The target is an Lrp/AsnC ligand binding domain-containing protein from Actinoallomurus.

Target sequence: MATVSTKSDRTTVIEALVRIRMADQVPPEPFETWLRDRPAVRGVWSLSGDCDYEIRLTTASLDELTAELRALRHQGVEQTNTCLLLREIF

Starting nanobody, numbered sequentially like the target: EVQLVESGGGLVQPGGSLRLSCTASGMIGDILGMGWYRQAPGNQRELAATIFGGGLTVYADSVKGRFTISRDKNTVYLQMNSLKPEDTAVYYCHLMSDGTDNRAANYWGQGTQVTVSS

The two are predicted to dock like this:
């Protein structure tokens, strides 16, 4: 992790987009409820195609991101694909 | 490798109970979920119950209230109460573990027969 200049007392905020495919026959409601209770989860979208969701995570560190991804995998998720957001263009 | 050892199947009268267990051993990795699928003759394999690492349990509608899934480390249990003839099937232990490519690895037991008959 690199230190980045910011206007706040946090020097770095980690933002990630995570594409998720759920395990077989897992109902959506318990998972979506669990996501709603996670402070790091800032957005959730249901997707068409071969993935079920995209979520936006905001964490204070890579260690926190790793912990959130691990917690996520224990909630009925079969596959994840994670991309870090480097900069917001619009 | 990964091995799943099942026990607890058998023949029981309607209204009876059975308890299935399945122990995973070998190079398992993180256990993301364990559970039971069942297959009756002429049918597709269907979920009976799963317990995930975070504690979420999922049951087929046909078994809710009668079956209870639980896990202790590498062993998953299925308590089957108030058994009906419709529960007759081969029950397969299922393990979902953390894989190496952001994708879970899935493992299956050899199956144990449950027969509910008067």
């Amino acid at each position: 992790m690199a230190t980045v200049s910011t206007k706040s007392d946090r020097t770095t905020v980690i933002e990630a987009l995570v594409r998720i495919r759920m395990a077989d026959q897992v109902p959506p409601e318990p998972f979506e409820t669990w996501l709603r209770d996670r402070p790091a989860v800032r957005g959730v979208w249901s997707l068409s195609g071969d993935c079920d969701y995209e979520i936006r995570l905001t964490t204070a560190s890579l260690d926190e991101l790793t912990a959130e991804l691990r917690a996520l995998r224990h909630q009925g998720v079969e596959q994840t694909n994670t991309c870090l957001l480097l900069r917001e263009i619009f | 490798e990964v091995q799943l050892v099942e026990s607890g199947g058998g023949l029981v009268q309607p209204g009876g109970s059975l308890r299935l267990s399945c122990t995973a051993s070998g190079m398992i990795g993180d256990i993301l979920g364990m559970g039971w699928y069942r297959q009756a003759p002429g049918n597709q394999r269907e979920l009976a119950a799963t317990i995930f690492g975070g504690g979420l349990t999922v049951y087929a509608d046909s078994v809710k209230g009668r079956f209870t899934i639980s896990r202790d480390k590498n062993t998953v249990y299925l308590q089957m109460n108030s058994l009906k003839p419709e529960d007759t099937a081969v029950y397969y232990c299922h393990l979902m573990s953390d894989g190496t490519d952001n994708r879970a690895a899935n493992y299956w037991g050899q199956g144990t027969q449950v027969t509910v008959s008067s």

All structures and effects on binding are computational predictions, not measurements.

## Design 1

The starting nanobody, the first reference, receives F52->L/G53->N/R103->F. Binder F52 rests on target A23, V26 and G76, G53 shares a backbone hydrogen bond with target H74, and R103 contacts target Q79 near the like-charged R21.

The variant is predicted to bind less readily. It docks differently, with L52 against target L62, L84 and L86, N53 grazing target L86, and F103 against target R73 and V77 through T80. The rearrangement obscures the individual effects.

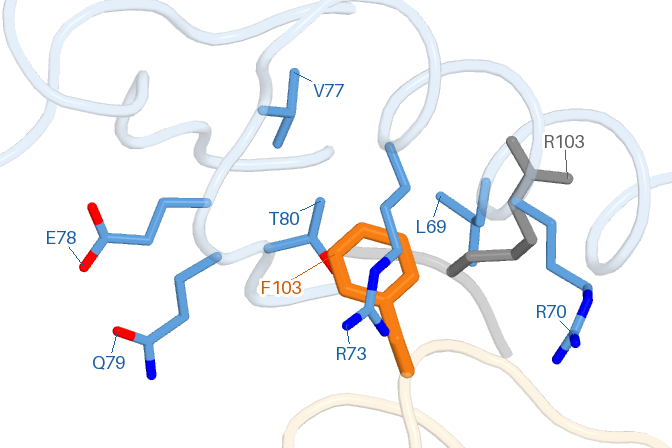
R103->F near target R73 and V77 through T80, with the earlier binder overlaid on the new pose (old side chain gray, new orange, target blue). These views use one predicted model apiece and draw its polar contacts as dashes; the description keeps to bonds found in a majority of the models.

## Design 2

V58->K replaces a CDR2 valine that lies against target P27.

Computed binding comes out much weaker than for the reference. No reliable docked arrangement emerges, suggesting that a long, charged side chain suits this small nonpolar contact poorly.

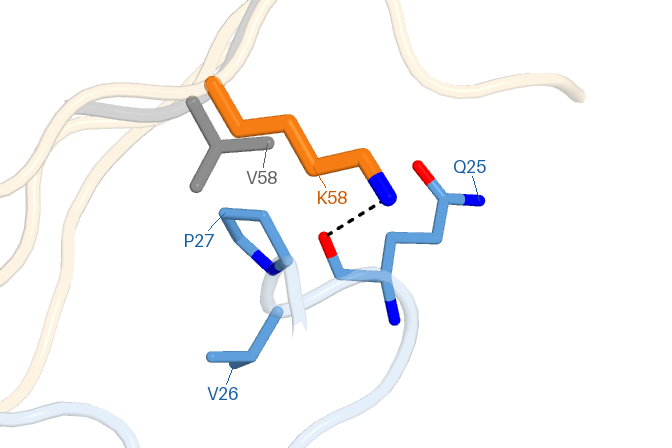
V58->K beside target Q25, V26 and P27.

## Design 3

D30->S/M96->E/N102->S alters, respectively, a salt bridge to target R70, a contact with target A23 and a residue backbone-bonded to target T80.

Judged against the reference, the modelled hold is far looser, and the binder's placement is uncertain. Losing the ion pair or putting a carboxylate beside alanine could each be responsible.

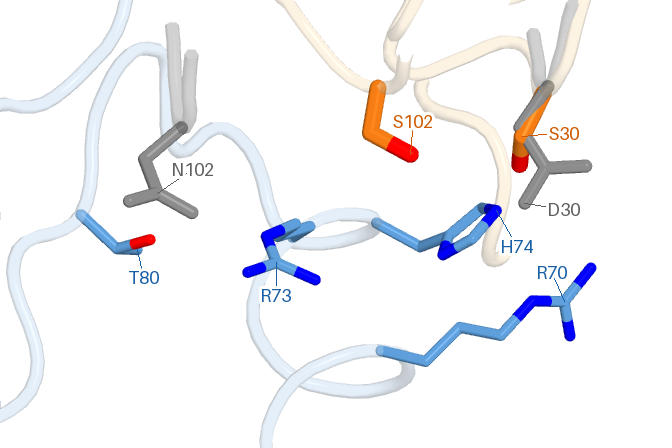
N102->S/D30->S on the reference pose, with target R70, R73, H74 and T80.

## Design 4

F52->I/L56->N removes the ring lying on target A23, V26 and G76 and the leucine touching target P30.

Once both substitutions are present, expected affinity is much lower. The complex is poorly defined, plausibly because CDR2 gives up nonpolar surface at two sites.

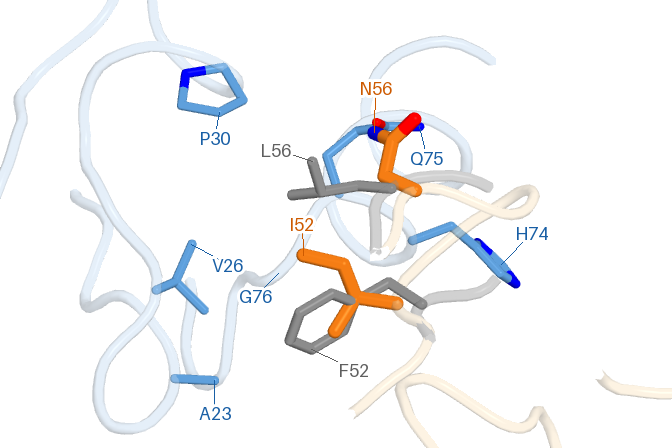
F52->I/L56->N on the reference pose, with target A23, V26, P30 and G76.

## Design 5

M96->L/D98->K changes two CDR3 residues: M96 contacts target A23, while D98 only brushes target R73.

The binder is predicted to engage far less readily and cannot be placed reliably. Lysine may repel target R73, or branched leucine may fit less well than flexible methionine.

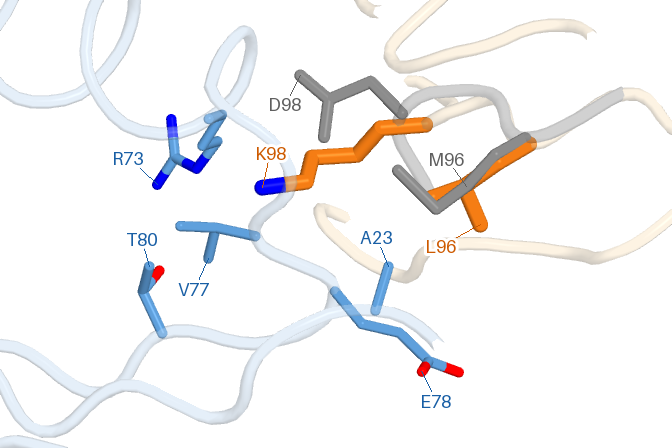
M96->L/D98->K on the reference pose, near target A23 and R73.

## Design 6

G53->A/L56->P replaces the CDR2 glycine backbone-bonded to target H74 and the leucine against target P30.

With this pair, computed binding is stronger, and the design becomes the reference. A53 now rests on target H74 and P56 on target Q75. Binder D30 gains a hydrogen bond to target H74, which binder L32 leaves, and binder V58 reaches target V26. Both substitutions restrict backbone motion and may steady the loop.

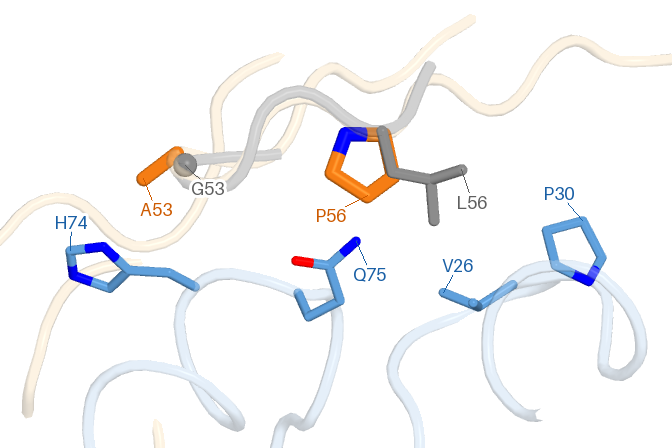
G53->A/L56->P with target V26, P30, H74 and Q75.

## Design 7

A53->G/R103->G removes the side chains contacting target H74 and Q79, respectively.

Relative to the new reference, the predicted hold is looser. G53 only skims target H74, as G103 does target E78 and Q79. Binder D30 loses its hydrogen bond to target H74, although L32 returns to that histidine and N102 gains a backbone hydrogen bond to target T80. Reduced packing and added flexibility probably outweigh these gains.

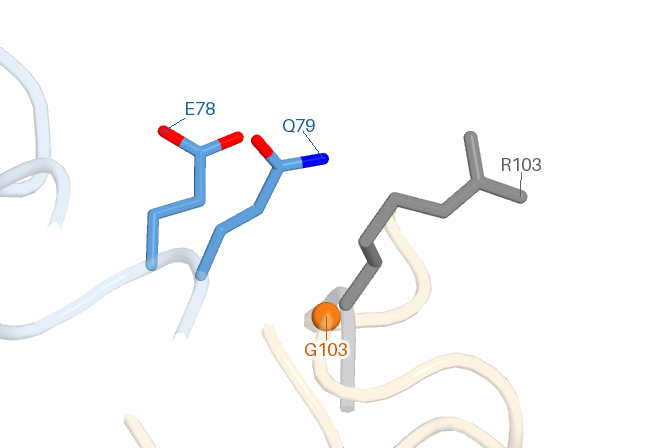
R103->G beside target E78 and Q79.

## Design 8

V58->I/D98->S changes a valine touching target Q25 and V26 and an aspartate that, in this reference, forms a salt bridge with target R73.

With both in place, expected affinity falls sharply, leaving no dependable model of the complex. Serine cannot preserve the ion pair, and isoleucine may crowd the target loop.

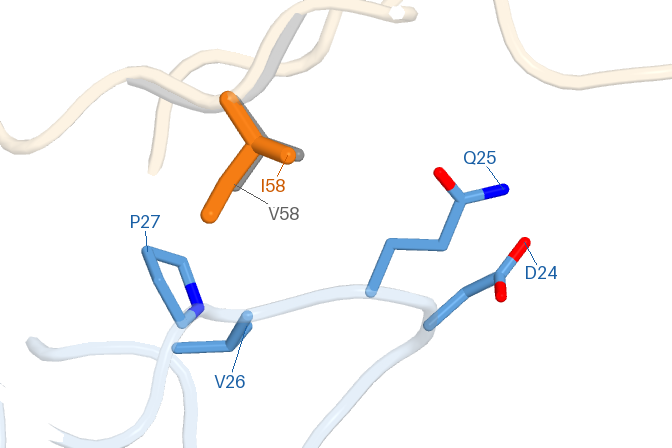
V58->I on the reference pose, beside target D24 through P27.

## Design 9

F52->L/A53->V/R103->K affects the ring on target A23, V26 and G76, the methyl on target H74 and the arginine on target Q79.

The variant is predicted to bind much less readily, with its orientation unresolved. Loss of the flat ring or added bulk next to it may disrupt CDR2 packing, though neither effect is isolated.

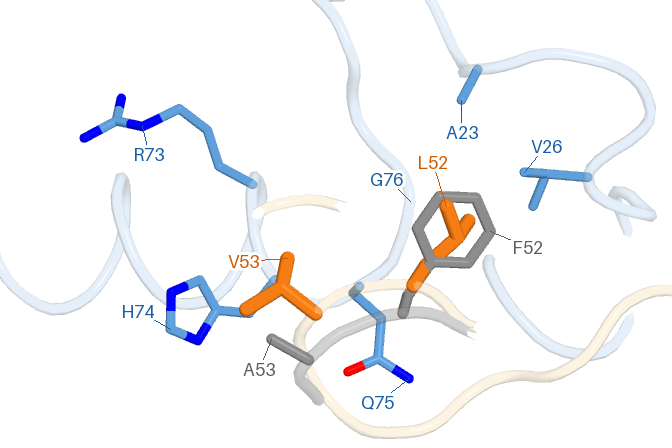
F52->L/A53->V on the reference pose, with target A23, V26, H74 and G76.

## Design 10

In P56->G/D101->S/A104->S, the outgoing proline touches target Q75, the aspartate has no persistent partner, and the alanine lies against target E78, sharing a backbone hydrogen bond.

Modelled binding comes out far weaker than for the reference. S104 keeps its contacts and adds a hydrogen bond to the target E78 backbone, but neither G56 nor S101 engages steadily. The binder shifts, its Y37 losing a hydrogen bond to target D24 and its V58 leaving target Q25. A more mobile CDR2 is one likely cause.

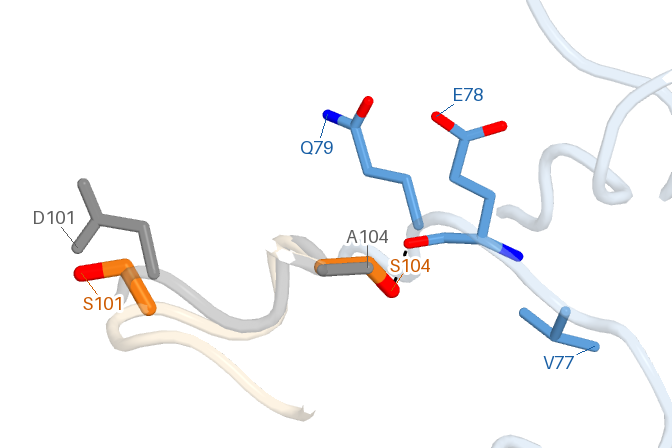
D101->S/A104->S with target V77, E78 and Q79.

## Design 11

N102->G replaces a CDR3 asparagine that both lies against target T80 and hydrogen-bonds to it, backbone to backbone.

Judged against the reference, the predicted hold is firmer, and the substitution is carried forward. G102 keeps the hydrogen bond without the packing. The side chain therefore seems dispensable, and glycine may let the backbone meet the target strand with less strain.

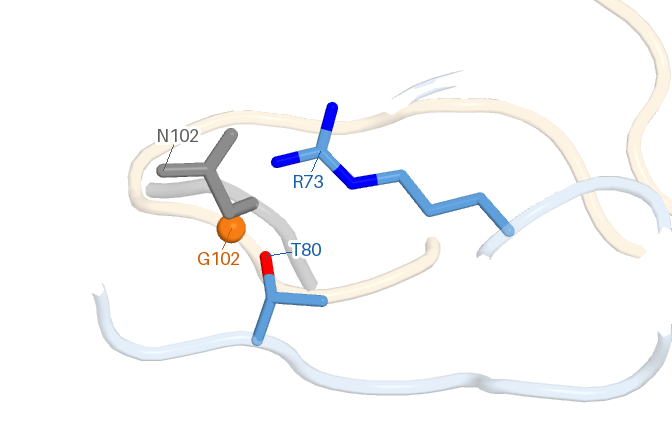
N102->G with target R73 and T80.

## Design 12

F52->P replaces the phenylalanine covering target A23, V26 and G76.

Once proline is introduced, computed affinity is much lower, and no trustworthy binding mode is found. Proline probably covers too little of the patch and may distort CDR2.

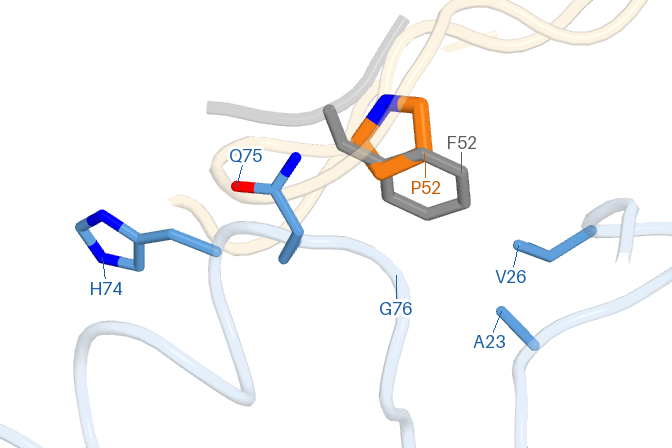
F52->P on the reference pose, facing target A23, V26 and G76.

## Design 13

F52->Y/D98->E adds a hydroxyl to the ring on target A23, V26 and G76 and lengthens the acid paired with target R73.

The binder is predicted to bind about as before, so the reference stands. Y52 keeps the ring's contacts and adds target Q75, to which the binder G54 backbone also gains a hydrogen bond. E98 retains the salt bridge. Preserving the ring and charge apparently suffices, while the extra contacts bring no evident benefit.

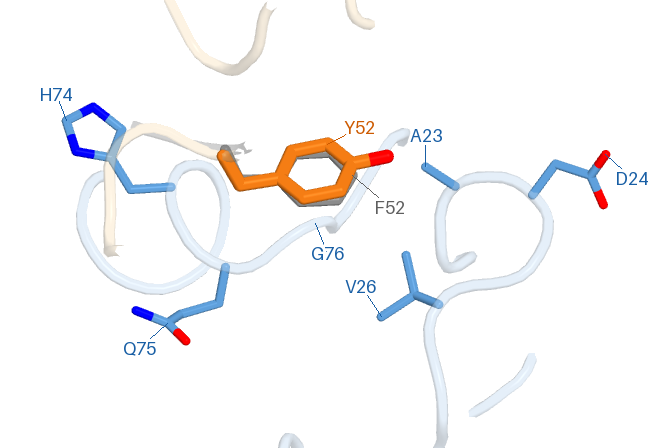
F52->Y with target A23, V26, Q75 and G76.

## Design 14

L32->V/F52->L/P56->D changes the CDR1 leucine against target R73, the ring on target A23, V26 and G76, and the proline on target Q75.

With these substitutions, modelled binding is far weaker, and contacts cannot be assigned reliably. Smaller nonpolar side chains and loss of proline's rigidity could all contribute.

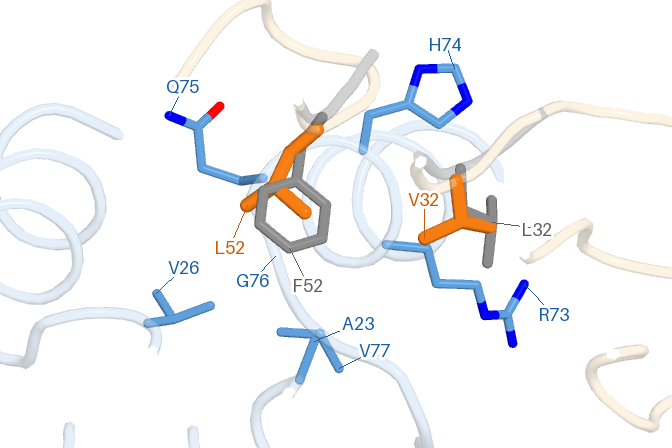
L32->V/F52->L on the reference pose, with target A23, V26, R73 and G76.

## Design 15

L32->N/F52->Y/P56->H alters the same contacts: target R73, the patch around target V26, and target Q75.

Against the reference, the computed hold is looser. N32 still touches target R73, H56 contacts and hydrogen-bonds to target Q75, and binder R103 settles on target Q79. However, Y52 and M96 both leave target A23, V58 leaves target V26, and Y37 loses its bond to target D24. The new contacts seemingly fail to compensate for a poorer fit along that target loop.

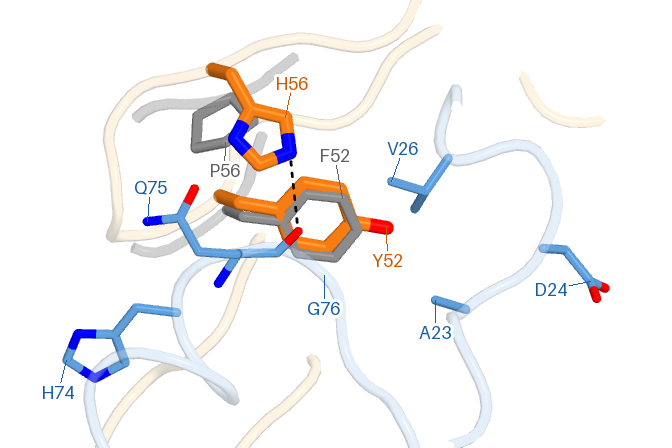
F52->Y/P56->H with target A23, D24, V26 and Q75.

## Design 16

D98->E/R103->K/N106->H lies within CDR3. D98 pairs with target R73, R103 only grazes target E78 and Q79, and N106 has no stable partner.

Once all three are present, expected affinity is higher, and this design becomes the reference. E98 keeps the salt bridge, K103 contacts target Q79 despite the nearby positive target R21, and H106 rests on and hydrogen-bonds to target E78. The binder G54 backbone also bonds to target Q75. Because that bond and E98 both occur in design 13 without benefit, H106 is a plausible contributor, though its effect is not isolated.

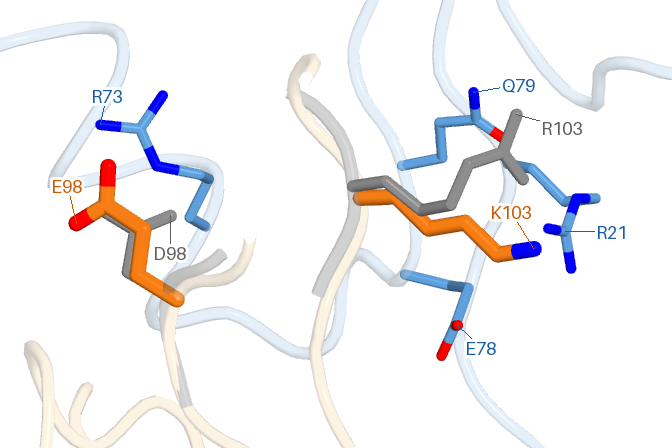
D98->E/R103->K with target R21, R73, E78 and Q79.

## Design 17

A53->F enlarges the small side chain resting on target H74.

The variant is predicted to bind less readily. F53 forms a backbone hydrogen bond to target H74, and binder L32 gains contact there, but G54 loses its backbone bond to that histidine. Binder F52 and H106 also lose packing against target Q75 and E78, respectively. The ring seems too bulky for CDR2 to stay closely seated.

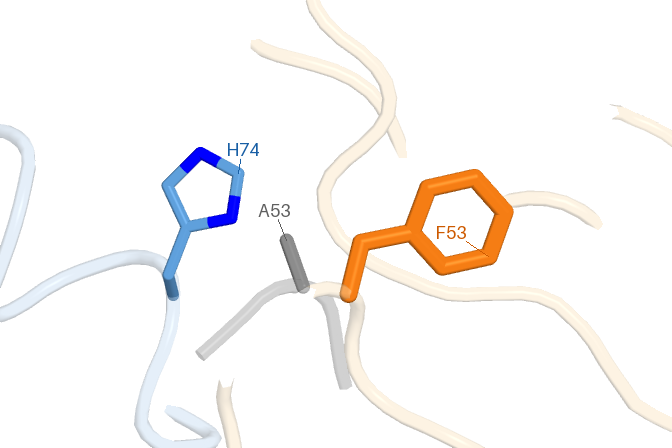
A53->F beside target H74.

## Design 18

F52->N replaces the ring that now spans target A23, V26, Q75 and G76.

With asparagine, computed binding comes out much weaker than for the reference, and docking is indeterminate. A small polar amide probably cannot replace the broad aromatic face.

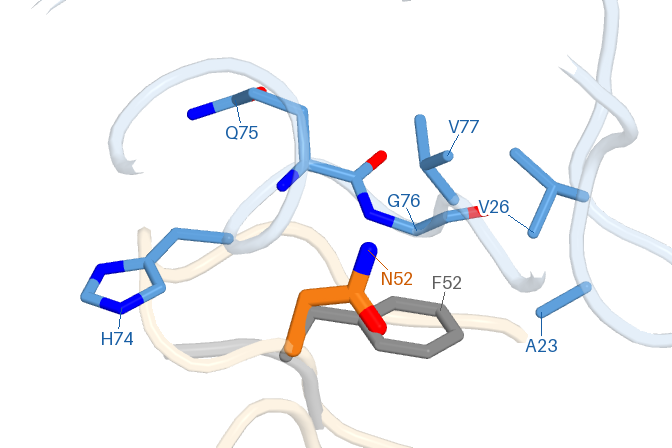
F52->N on the reference pose, with target A23, V26, Q75 and G76.

## Final design and target preferences

Design 16 is the best overall, with far stronger predicted binding than the start and a confidently modelled interface. It carries G53->A/L56->P/D98->E/N102->G/R103->K/N106->H.

Final sequence: EVQLVESGGGLVQPGGSLRLSCTASGMIGDILGMGWYRQAPGNQRELAATIFAGGPTVYADSVKGRFTISRDKNTVYLQMNSLKPEDTAVYYCHLMSEGTDGKAAHYWGQGTQVTVSS

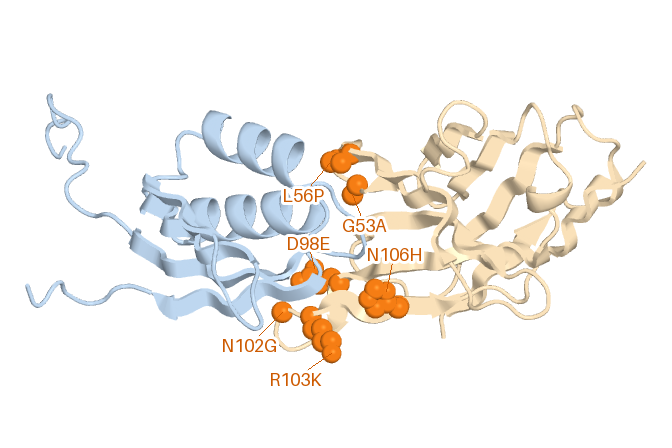
The final complex, with the target pale blue, the binder pale orange and side chains differing from the start as orange spheres.

The predictions favor an aromatic residue at binder position 52, over target A23, V26 and G76. Phenylalanine serves, and tyrosine is tolerated alongside E98. Nearby, they favor small A53 and rigid P56, introduced together, against target H74 and Q75, with the G54 backbone bonding to both. Binder Y37 hydrogen-bonds to target D24, while nonpolar L47, V58 and M96 support the same target loop.

On the target helix, the favored design pairs acids at binder positions 30 and 98 with target R70 and R73, and lays L32 against the latter. Along the target strand from E78 to T80, it uses backbone hydrogen bonds from small G102 and A104, packing from K103 and a polar ring at H106.

The predictions argue against nonaromatic residues at binder position 52, a bulky ring at 53 and lysine at 58. Less certainly, since the evidence comes from combined substitutions, they discourage removing either acid or P56, or accepting new hydrogen bonds at the expense of contact with the target loop from A23 to V26.